# Mutating an antibody against glutaredoxin

The target is a bacterial glutaredoxin: MTSKIKIYSTKSCPYCIRAKSYFAANDLKFEEIDLTNNFSEIDRIKAKTGHRTVPLIFVNEQFIGGYTDMISKIESGELVLK

The starting antibody Fv, numbered sequentially along each chain: VH: QVQLQESGPGLVKPSETLSLTCTVSGGSISSGDYLWGWIRQPPGKGLEWIGSINYDGGPLYNPSLKSRVTISVDTSKNQFSLKMNSMTAADTAVYYCARVGVGSYTTYRPVFILYFDYWGQGTLVTVSS VL: QSALTQPPSVSGAPGQRVAISCTGSSASFSPRSAVHWYQQLPRTAPKLLIYGKNNRPSGVPDRFSGSQSGTSASLVITGLQPEDEADYFCQSVDLIIFHHVFGTGTKVTVL

This is the structural model for those sequences.
């Protein structure tokens, strides 16, 4: 069963870049919602999730957090991506 | 057309800190579309990425250099800077600043794309006692 | 992985075709990590020649082309001209330790 990964990101965001590098290195498919220079949409999604930074990562429609949250959950075994 | 120009000292003594500034013209460093990077090239040798920074001050560093490198940005002056501590003779190189281009990731089979589309002319930094 | 491997030199007569290989580790050379190419004329800064495997920026002649498959990428110059004599570097991103990795460089000599 393949994880459905969605990432809200901007082009020059370092942790967005690291997240996408992780997905590419592990051959994980993802949907990217590119919010570069779209400040109103960035503000909307931050408000909706209560998360203050990009990226915002969803797995199977569930909000996981940012890059560091995702890595921490993977390392603990709480999150498994396939 | 975007242009980048390095400035700073050409000679640094061993153990001292290198400080370089890159001035961007013909475009805005405040764009979220790009990062801004430093690359070096020892005379007659290959290229080594040092690090990059976005307009928001978010850096990416070469892991082998991270402990002694700081990159910063000043959007009001359209500039970004490099500081490298504890310089040695091995750090003698031409130092380039460059704009980092980022590819699109809107497909389910992403191709990771980061490249350097505009380069400064470079400045030689010699580390000599 | 600290560098992508390129031949030290290649040569050709004017009008001929030359190819430059670029190889690396699976992470650096995965189909998921695109290879880019730079031309460096003597005593000048590198100039972007090819990005995203096979795209030419505006102003780069169509005699330059790139390709990438498996663990290998190639830059091809057709109709070789004297002004093509330069050093050529490939570049990609190591996806595992995340950093930009440059090739060892290839000197093209026009005979």
């Amino acid at each position: 069963m393949t994880s459905k990964i969605k990432i809200y990101s901007t082009k020059s965001c370092p942790y967005c870049i690291r997240a996408k590098s992780y997905f590419a290195a592990n051959d994980l498919k993802f949907e990217e919602i590119d919010l570069t220079n779209n400040f109103s949409e960035i503000d909307r999604i931050k408000a909706k999730t209560g998360h203050r930074t990009v990226p915002l990562i969803f797995v199977n429609e569930q909000f996981i957090g940012g890059y560091t949250d995702m890595i921490s959950k993977i390392e603990s075994g709480e999150l498994v991506l396939k | 057309q975007v242009q980048l120009q390095e400035s700073g000292p050409g000679l640094v003594k061993p153990s001292e800190t290198l400080s370089l500034t890159c001035t961007v013209s013909g475009g805005s460093i405040s764009s979220g579309d790009y990062l801004w990077g430093w690359i070096r090239q020892p005379p007659g040798k290959g290229l080594e990425w040092i690090g990059s920074i976005n307009y928001d001050g978010g850096p990416l560093y070469n892991p082998s250099l991270k402990s002694r490198v700081t990159i910063s940005v000043d959007t009001s002056k359209n500039q970004f800077s490099l500081k490298m501590n504890s310089m040695t003779a091995a750090d003698t190189a031409v130092y380039y600043c460059a704009r980092v281009g980022v590819g699109s990731y809107t497909t389910y089979r992403p191709v990771f794309i980061l490249y350097f589309d505009y380069w400064g002319q470079g400045t030689l930094v010699t580390v000599s006692s | 992985q600290s560098a992508l491997t390129q031949p030290p030199s290649v040569s050709g007569a004017p009008g001929q075709r030359v190819a430059i290989s670029c190889t690396g580790s699976s992470a650096s050379f995965s189909p998921r990590s695109a290879v880019h190419w730079y031309q460096q004329l003597p005593r000048t800064a590198p100039k972007l020649l090819i990005y995203g495997k096979n795209n030419r920026p505006s102003g780069v002649p169509d005699r330059f082309s790139g390709s990438q498959s498996g663990t290998s990428a190639s830059l091809v110059i057709t109709g070789l001209q004297p002004e093509d004599e330069a050093d050529y570097f490939c570049q990609s991103v190591d996806l595992i330790i995340f950093h930009h990795v440059f090739g060892t460089g290839t000197k093209v000599t026009v005979l």

Every structure and change in binding described here is predicted, not measured.

## Heavy L60V + V102P

Does this variant attach better than the starting design? No, it is predicted to attach far less well. Heavy L60 in CDR-H2 rests on target P14 and R18, and heavy V102 in CDR-H3 on target K11. Valine shortens the reach and proline constrains the backbone, but without a reliable pose neither can be singled out.

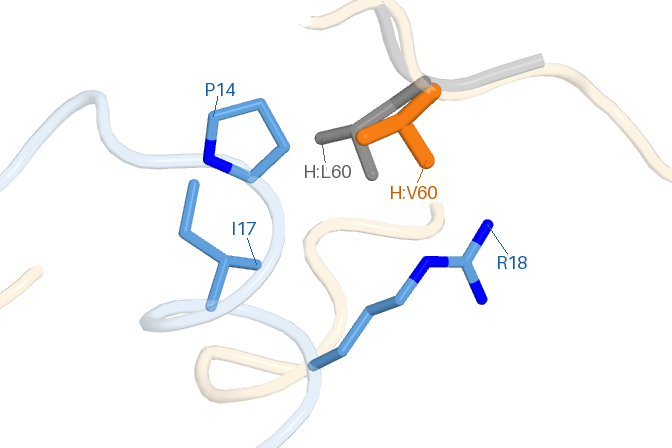
Heavy L60V overlaid on the earlier pose near target P14, I17 and R18, with the old side chain gray, the new orange and the target blue. Throughout, dashed lines are the polar contacts of just the one model drawn; the text counts only contacts that most of the models share.

## Heavy Y108Q + light R32N

Would you expect this pair to destabilise the complex? Yes, it is likely much destabilised, and its pose is uncertain. Originally, heavy Y108 lies against target K29, while light R32 in CDR-L1 covers target A24 and forms a salt bridge with D27. Losing both ring and charge may cost too much.

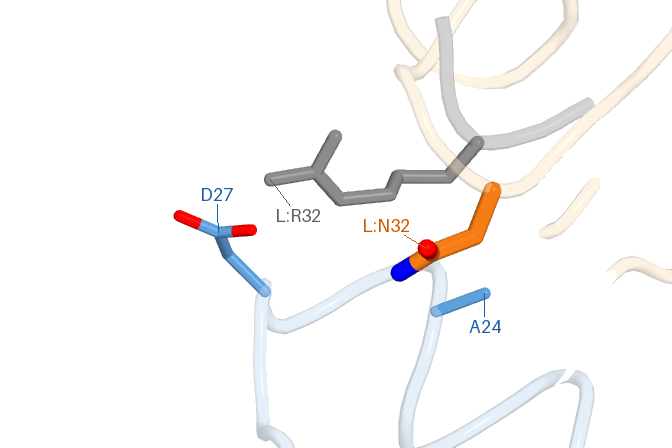
Light R32N overlaid on the earlier pose beside target A24 and D27.

## Heavy N54S + L114I

Are these mutations harmful or helpful? Harmful, the prediction says. Heavy N54 hydrogen-bonds to the backbone of target S12, which the shorter serine only grazes. Heavy 114 brushes target I17 either way. Despite gains elsewhere, the salt bridge from heavy D33 to target K11 also disappears.

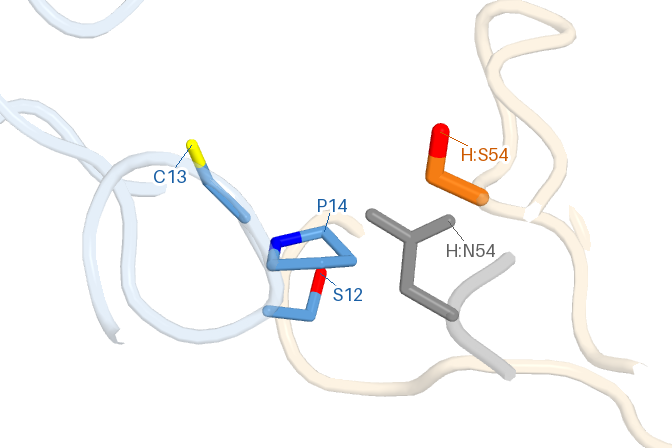
Heavy N54S beside target S12, C13 and P14.

## Heavy S104T + F112L

Does this variant improve binding? Yes, a predicted improvement, and it becomes the current lead. In CDR-H3, heavy F112 spans target I17, K20 and S21, whereas leucine keeps only S21. Heavy S104 grazes target E32, and threonine also brushes K20. These contacts do not explain the gain.

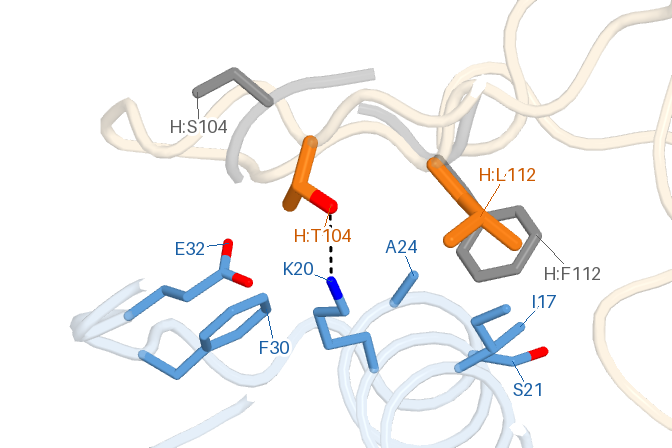
Heavy F112L + S104T among target I17, K20, S21, A24, F30 and E32.

## Heavy Y34I + L35I

Is there any binding benefit here? None; the pair is a large predicted liability. In the current lead's CDR-H1, heavy Y34 skims target S12, and heavy L35 packs against S12 and I17. Adjacent beta-branched residues might distort the loop, though no dependable pose shows this.

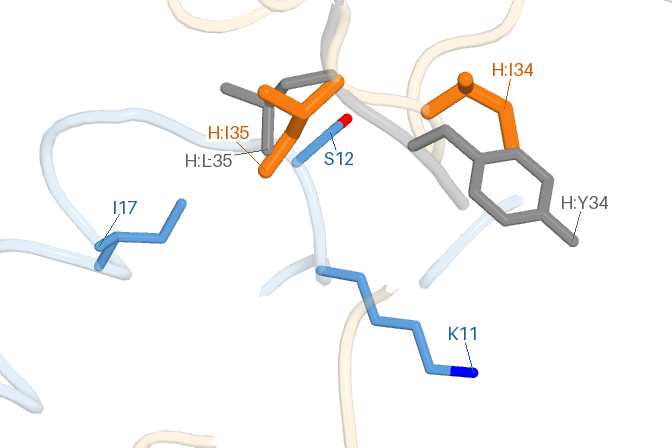
Heavy L35I + Y34I overlaid on the earlier pose near target K11, S12 and I17.

## Heavy V102Y + light F98E

Does this pair undermine what the current lead does well? Yes, severely in the prediction, leaving the pose unresolved. A bulky ring replaces the valine against target K11, and a charge replaces the CDR-L3 phenylalanine against hydrophobic target I17. Either could be a poor fit.

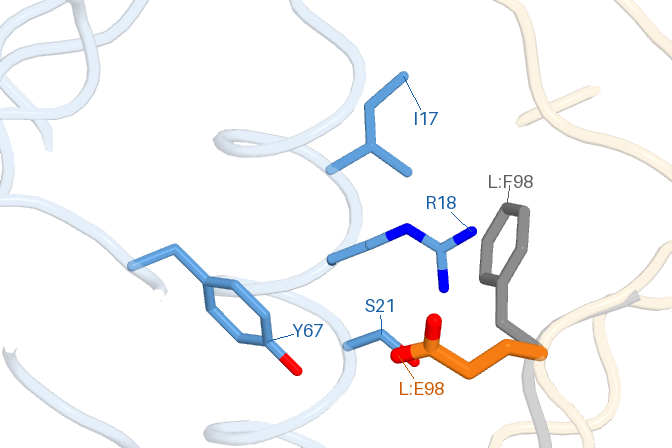
Light F98E overlaid on the earlier pose near target I17, R18, S21 and Y67.

## Heavy P59L + light L95F

Does the antibody now attach better? No, it is expected to attach less well. Light L95 in CDR-L3 nestles against target S21, A24 and A25, its backbone hydrogen-bonded to S21. Phenylalanine loses that bond and A24, suggesting it is too bulky for this stretch of helix. Heavy 59 touches the target only faintly either way.

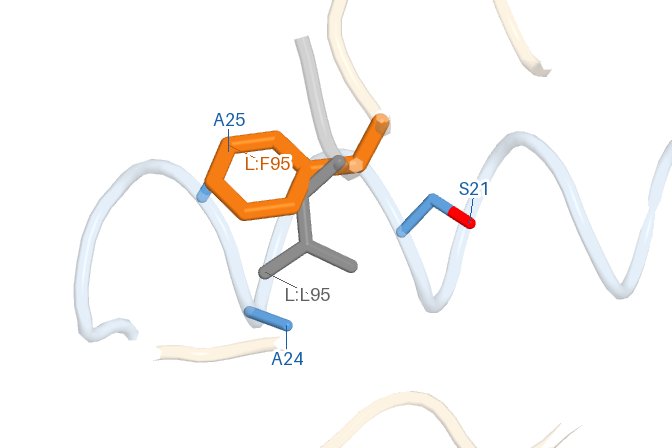
Light L95F against target S21, A24 and A25.

## Heavy G32H + V102E

Should we expect a less stable complex? Yes, much less stable in the model. Heavy G32 uses its backbone to hydrogen-bond with target S12 and N37; histidine loses N37 and the backbone-to-backbone link with S12.

Heavy E102 gains a salt bridge to target K20, a bond to the S12 backbone and packing on I17. However, it leaves target K11, as does the salt bridge from heavy D33. New contacts need not repay lost ones.

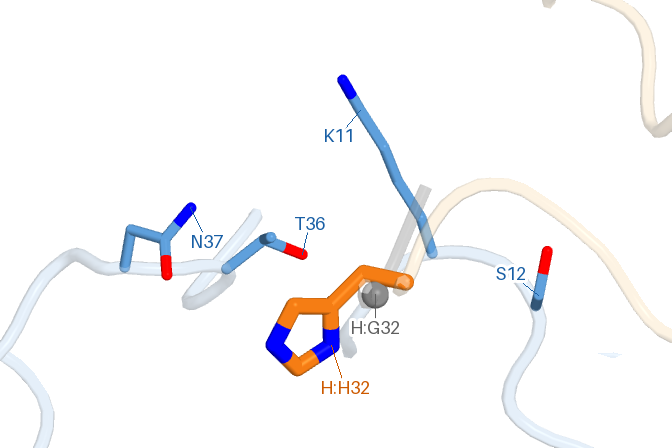
Heavy G32H beside target K11, S12, T36 and N37.

## Heavy V102A + light L95F

Does this combination help or harm? It is predicted to harm greatly, and no trustworthy pose emerges. Alanine offers target K11 less surface than valine does, which may compound the suspected poor fit of light F95 near target S21.

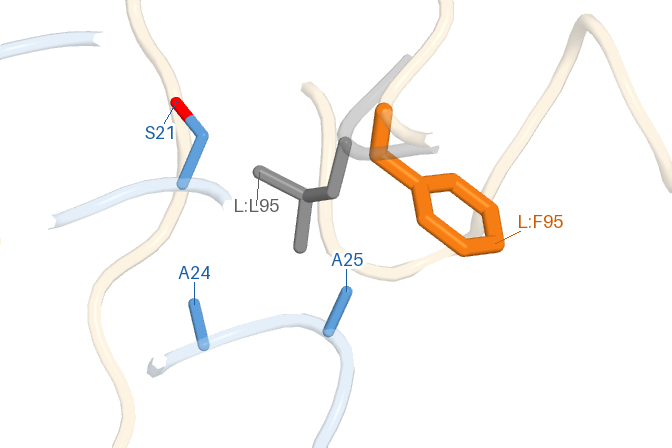
Light L95F near target S21, A24 and A25.

## Heavy D33Y + Y34L

Is this an improvement in binding? No, a large predicted regression, with an uncertain pose. In the current lead, heavy D33 pairs with target K11 and hydrogen-bonds to N37, while heavy Y34 merely brushes target S12. Removing the carboxylate is a plausible cause, but it is not tested alone.

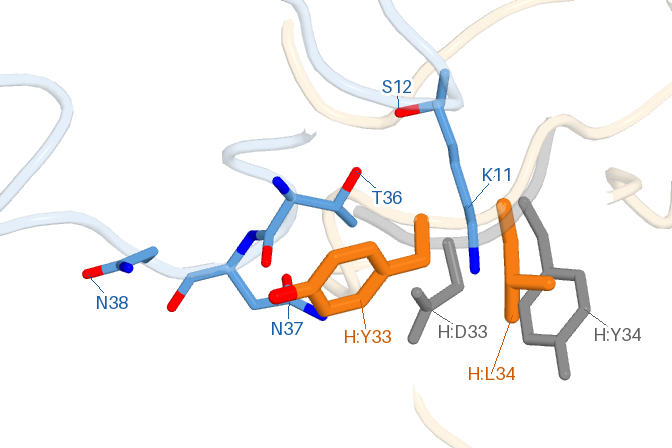
Heavy D33Y + Y34L overlaid on the earlier pose near target K11, S12, T36, N37 and N38.

## Heavy V111T + light F98V

Does binding benefit from this pair? Yes, a predicted benefit, making it the current lead. Light F98 leans on target I17; valine instead meets R18, which heavy L60 releases. Heavy 111 has no lasting target contact before or after. The smaller light-chain residue may sit more comfortably, though the threonine could act indirectly.

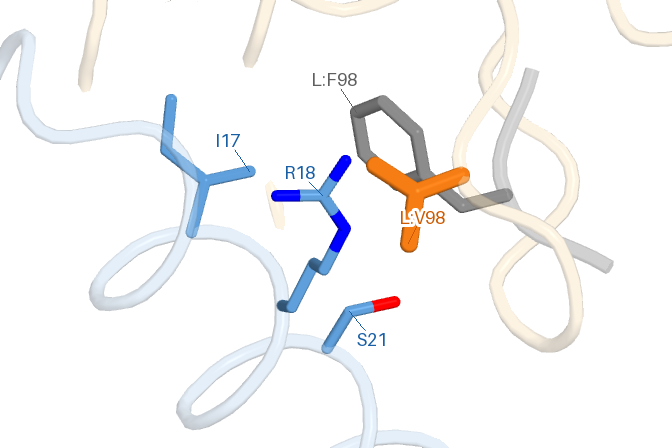
Light F98V beside target I17, R18 and S21.

## Heavy Y34H + light I96F

Do these mutations undercut the current lead? Yes, predicted binding falls. Light F96 packs against target A25, which isoleucine only skims, and heavy 34 still just grazes target S12. But heavy G32 and D33 lose their bonds to target N37, and G32 its backbone-to-backbone link with S12. New bonds from heavy S31 and N54 apparently do not compensate.

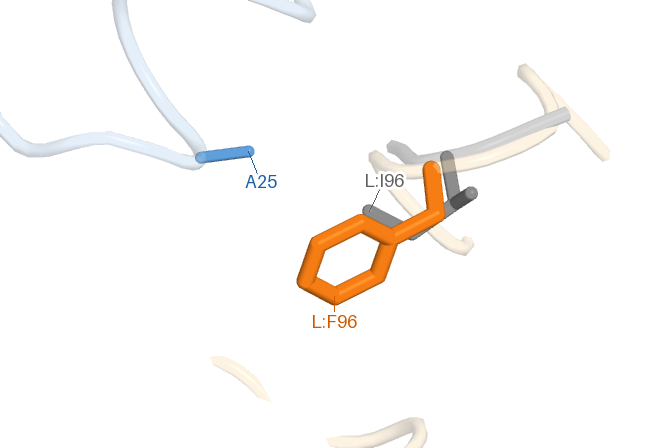
Light I96F beside target A25.

## Heavy L114V + light L95F

Will this variant hold the target better? No, it is predicted to hold far less well, with no settled pose. In the current lead, heavy L114 packs against target I17, which valine may fail to reach. Light L95F has now accompanied losses with three different partners, casting suspicion on the ring.

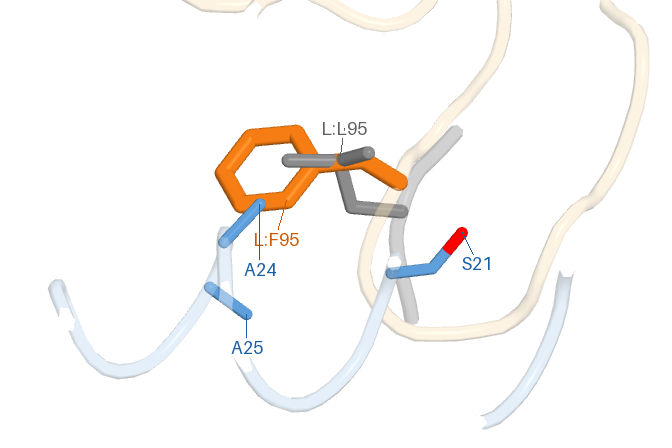
Light L95F by target S21, A24 and A25.

## Heavy V102I + light V98F

Would you expect these larger side chains to destabilise the complex? Yes, markedly, according to the model. The pose shifts: heavy 102 leaves target K11 and only brushes I17, while light 98 leaves target R18 without finding a steady partner. Heavy G32 and D33 also release target N37. Extra bulk may push the antibody out of position.

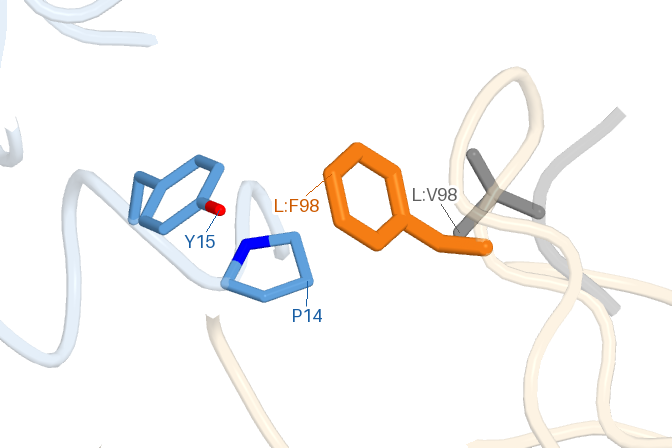
Light V98F near target P14 and Y15, with the old binder overlaid on the new pose.

## Light R32H + P57A

Are these harmful or helpful? Neither, apparently: predicted binding is about the same, and the current lead stays. Light H32 keeps target A24 and packs against D27 without the salt bridge, so that charge pair seems dispensable here. Light 57 in CDR-L2 has no steady target contact either way.

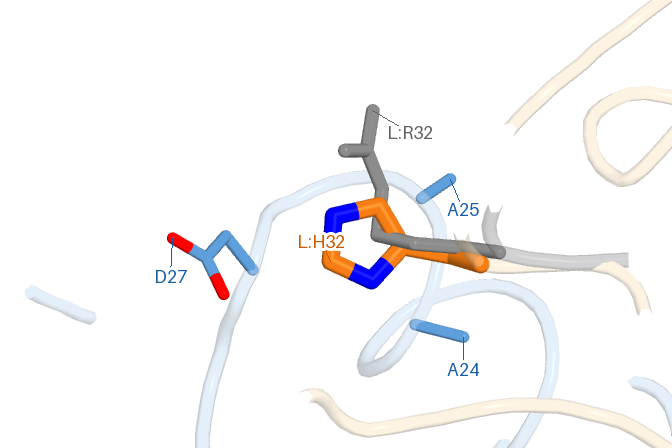
Light R32H beside target A24, A25 and D27.

## Heavy T104R + light V98D

Does this variant bind better? No, it is a large predicted regression. Heavy T104 rests on target F30 in the current lead, but arginine finds no steady partner. Light D98 adds a salt bridge with target R18 and a hydrogen bond to Y67, yet in a different pose. Those attractive pairings may come at the expense of the overall fit.

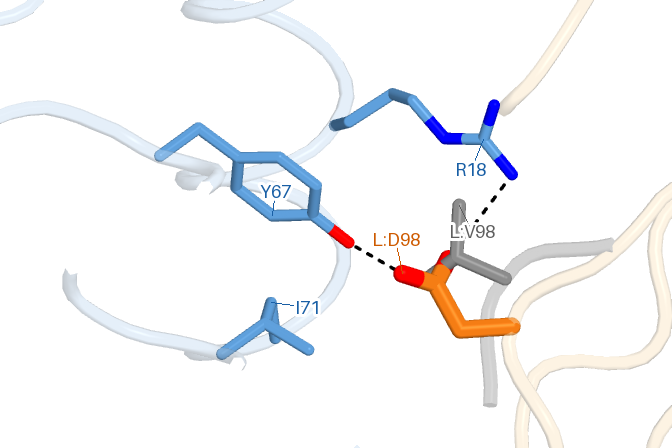
Light V98D near target R18, Y67 and I71, with the old binder overlaid on the new pose.

## Heavy D33E + Y108N

Is anything gained from this pair? No benefit and no harm are predicted, so the current lead stays. Heavy E33 trades aspartate's hydrogen bond to target N37 for glancing contacts, and heavy 108 only skims target K29 either way. Neither that bond nor the ring seems essential here.

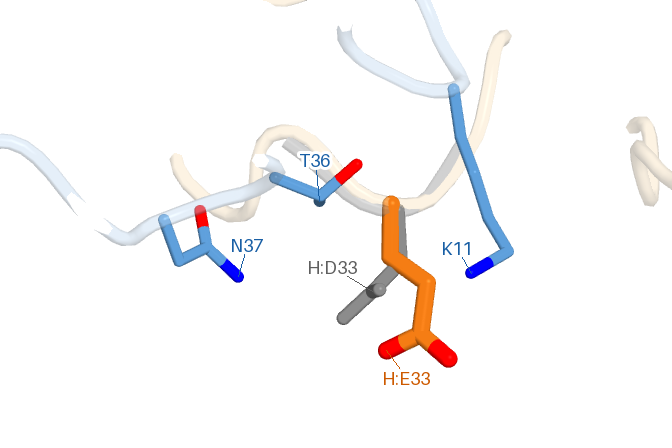
Heavy D33E beside target K11, T36 and N37.

## What this target wants

The best design carries heavy S104T + V111T + F112L and light F98V. It is predicted to bind far better than the start, with a confidently modelled interface.

Its sequence: VH: QVQLQESGPGLVKPSETLSLTCTVSGGSISSGDYLWGWIRQPPGKGLEWIGSINYDGGPLYNPSLKSRVTISVDTSKNQFSLKMNSMTAADTAVYYCARVGVGTYTTYRPTLILYFDYWGQGTLVTVSS VL: QSALTQPPSVSGAPGQRVAISCTGSSASFSPRSAVHWYQQLPRTAPKLLIYGKNNRPSGVPDRFSGSQSGTSASLVITGLQPEDEADYFCQSVDLIIVHHVFGTGTKVTVL

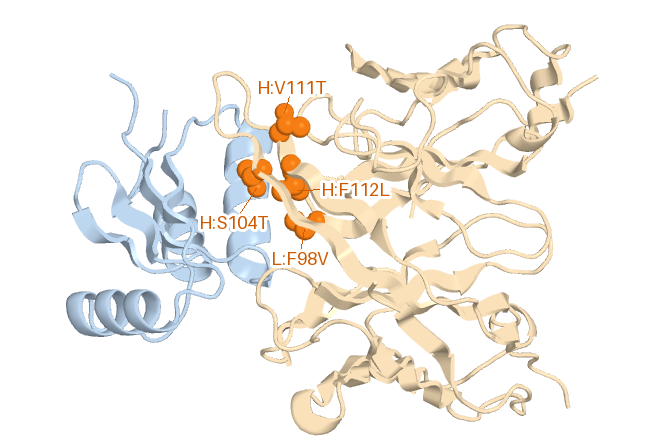
The final complex, with the target pale blue, the binder pale orange and side chains that differ from the start as orange spheres.

Because mutations come in pairs, individual preferences are inferences. At the target's loops, the predictions favor heavy G32 for backbone bonds to target S12 and N37, heavy N54 for reaching the S12 backbone, and an acidic residue at heavy 33. They also favor heavy V102 against target K11: every variant replacing it, with something smaller, larger or charged, fares far worse.

Along the target's helix, the predictions favor moderate aliphatic side chains: heavy L60 on target P14, heavy L35 and L114 on target I17, light V98 on target R18, and light L95 across target S21, A24 and A25. Heavy T104, T106 and P110 cover target F30, and heavy 112 does well with leucine. Light 32 accepts arginine or histidine beside target A24 and D27.

The predictions argue against phenylalanine at light 95, acids at light 98, and buying a new salt bridge or packing contact at the cost of the hydrogen-bond network around target S12 and N37.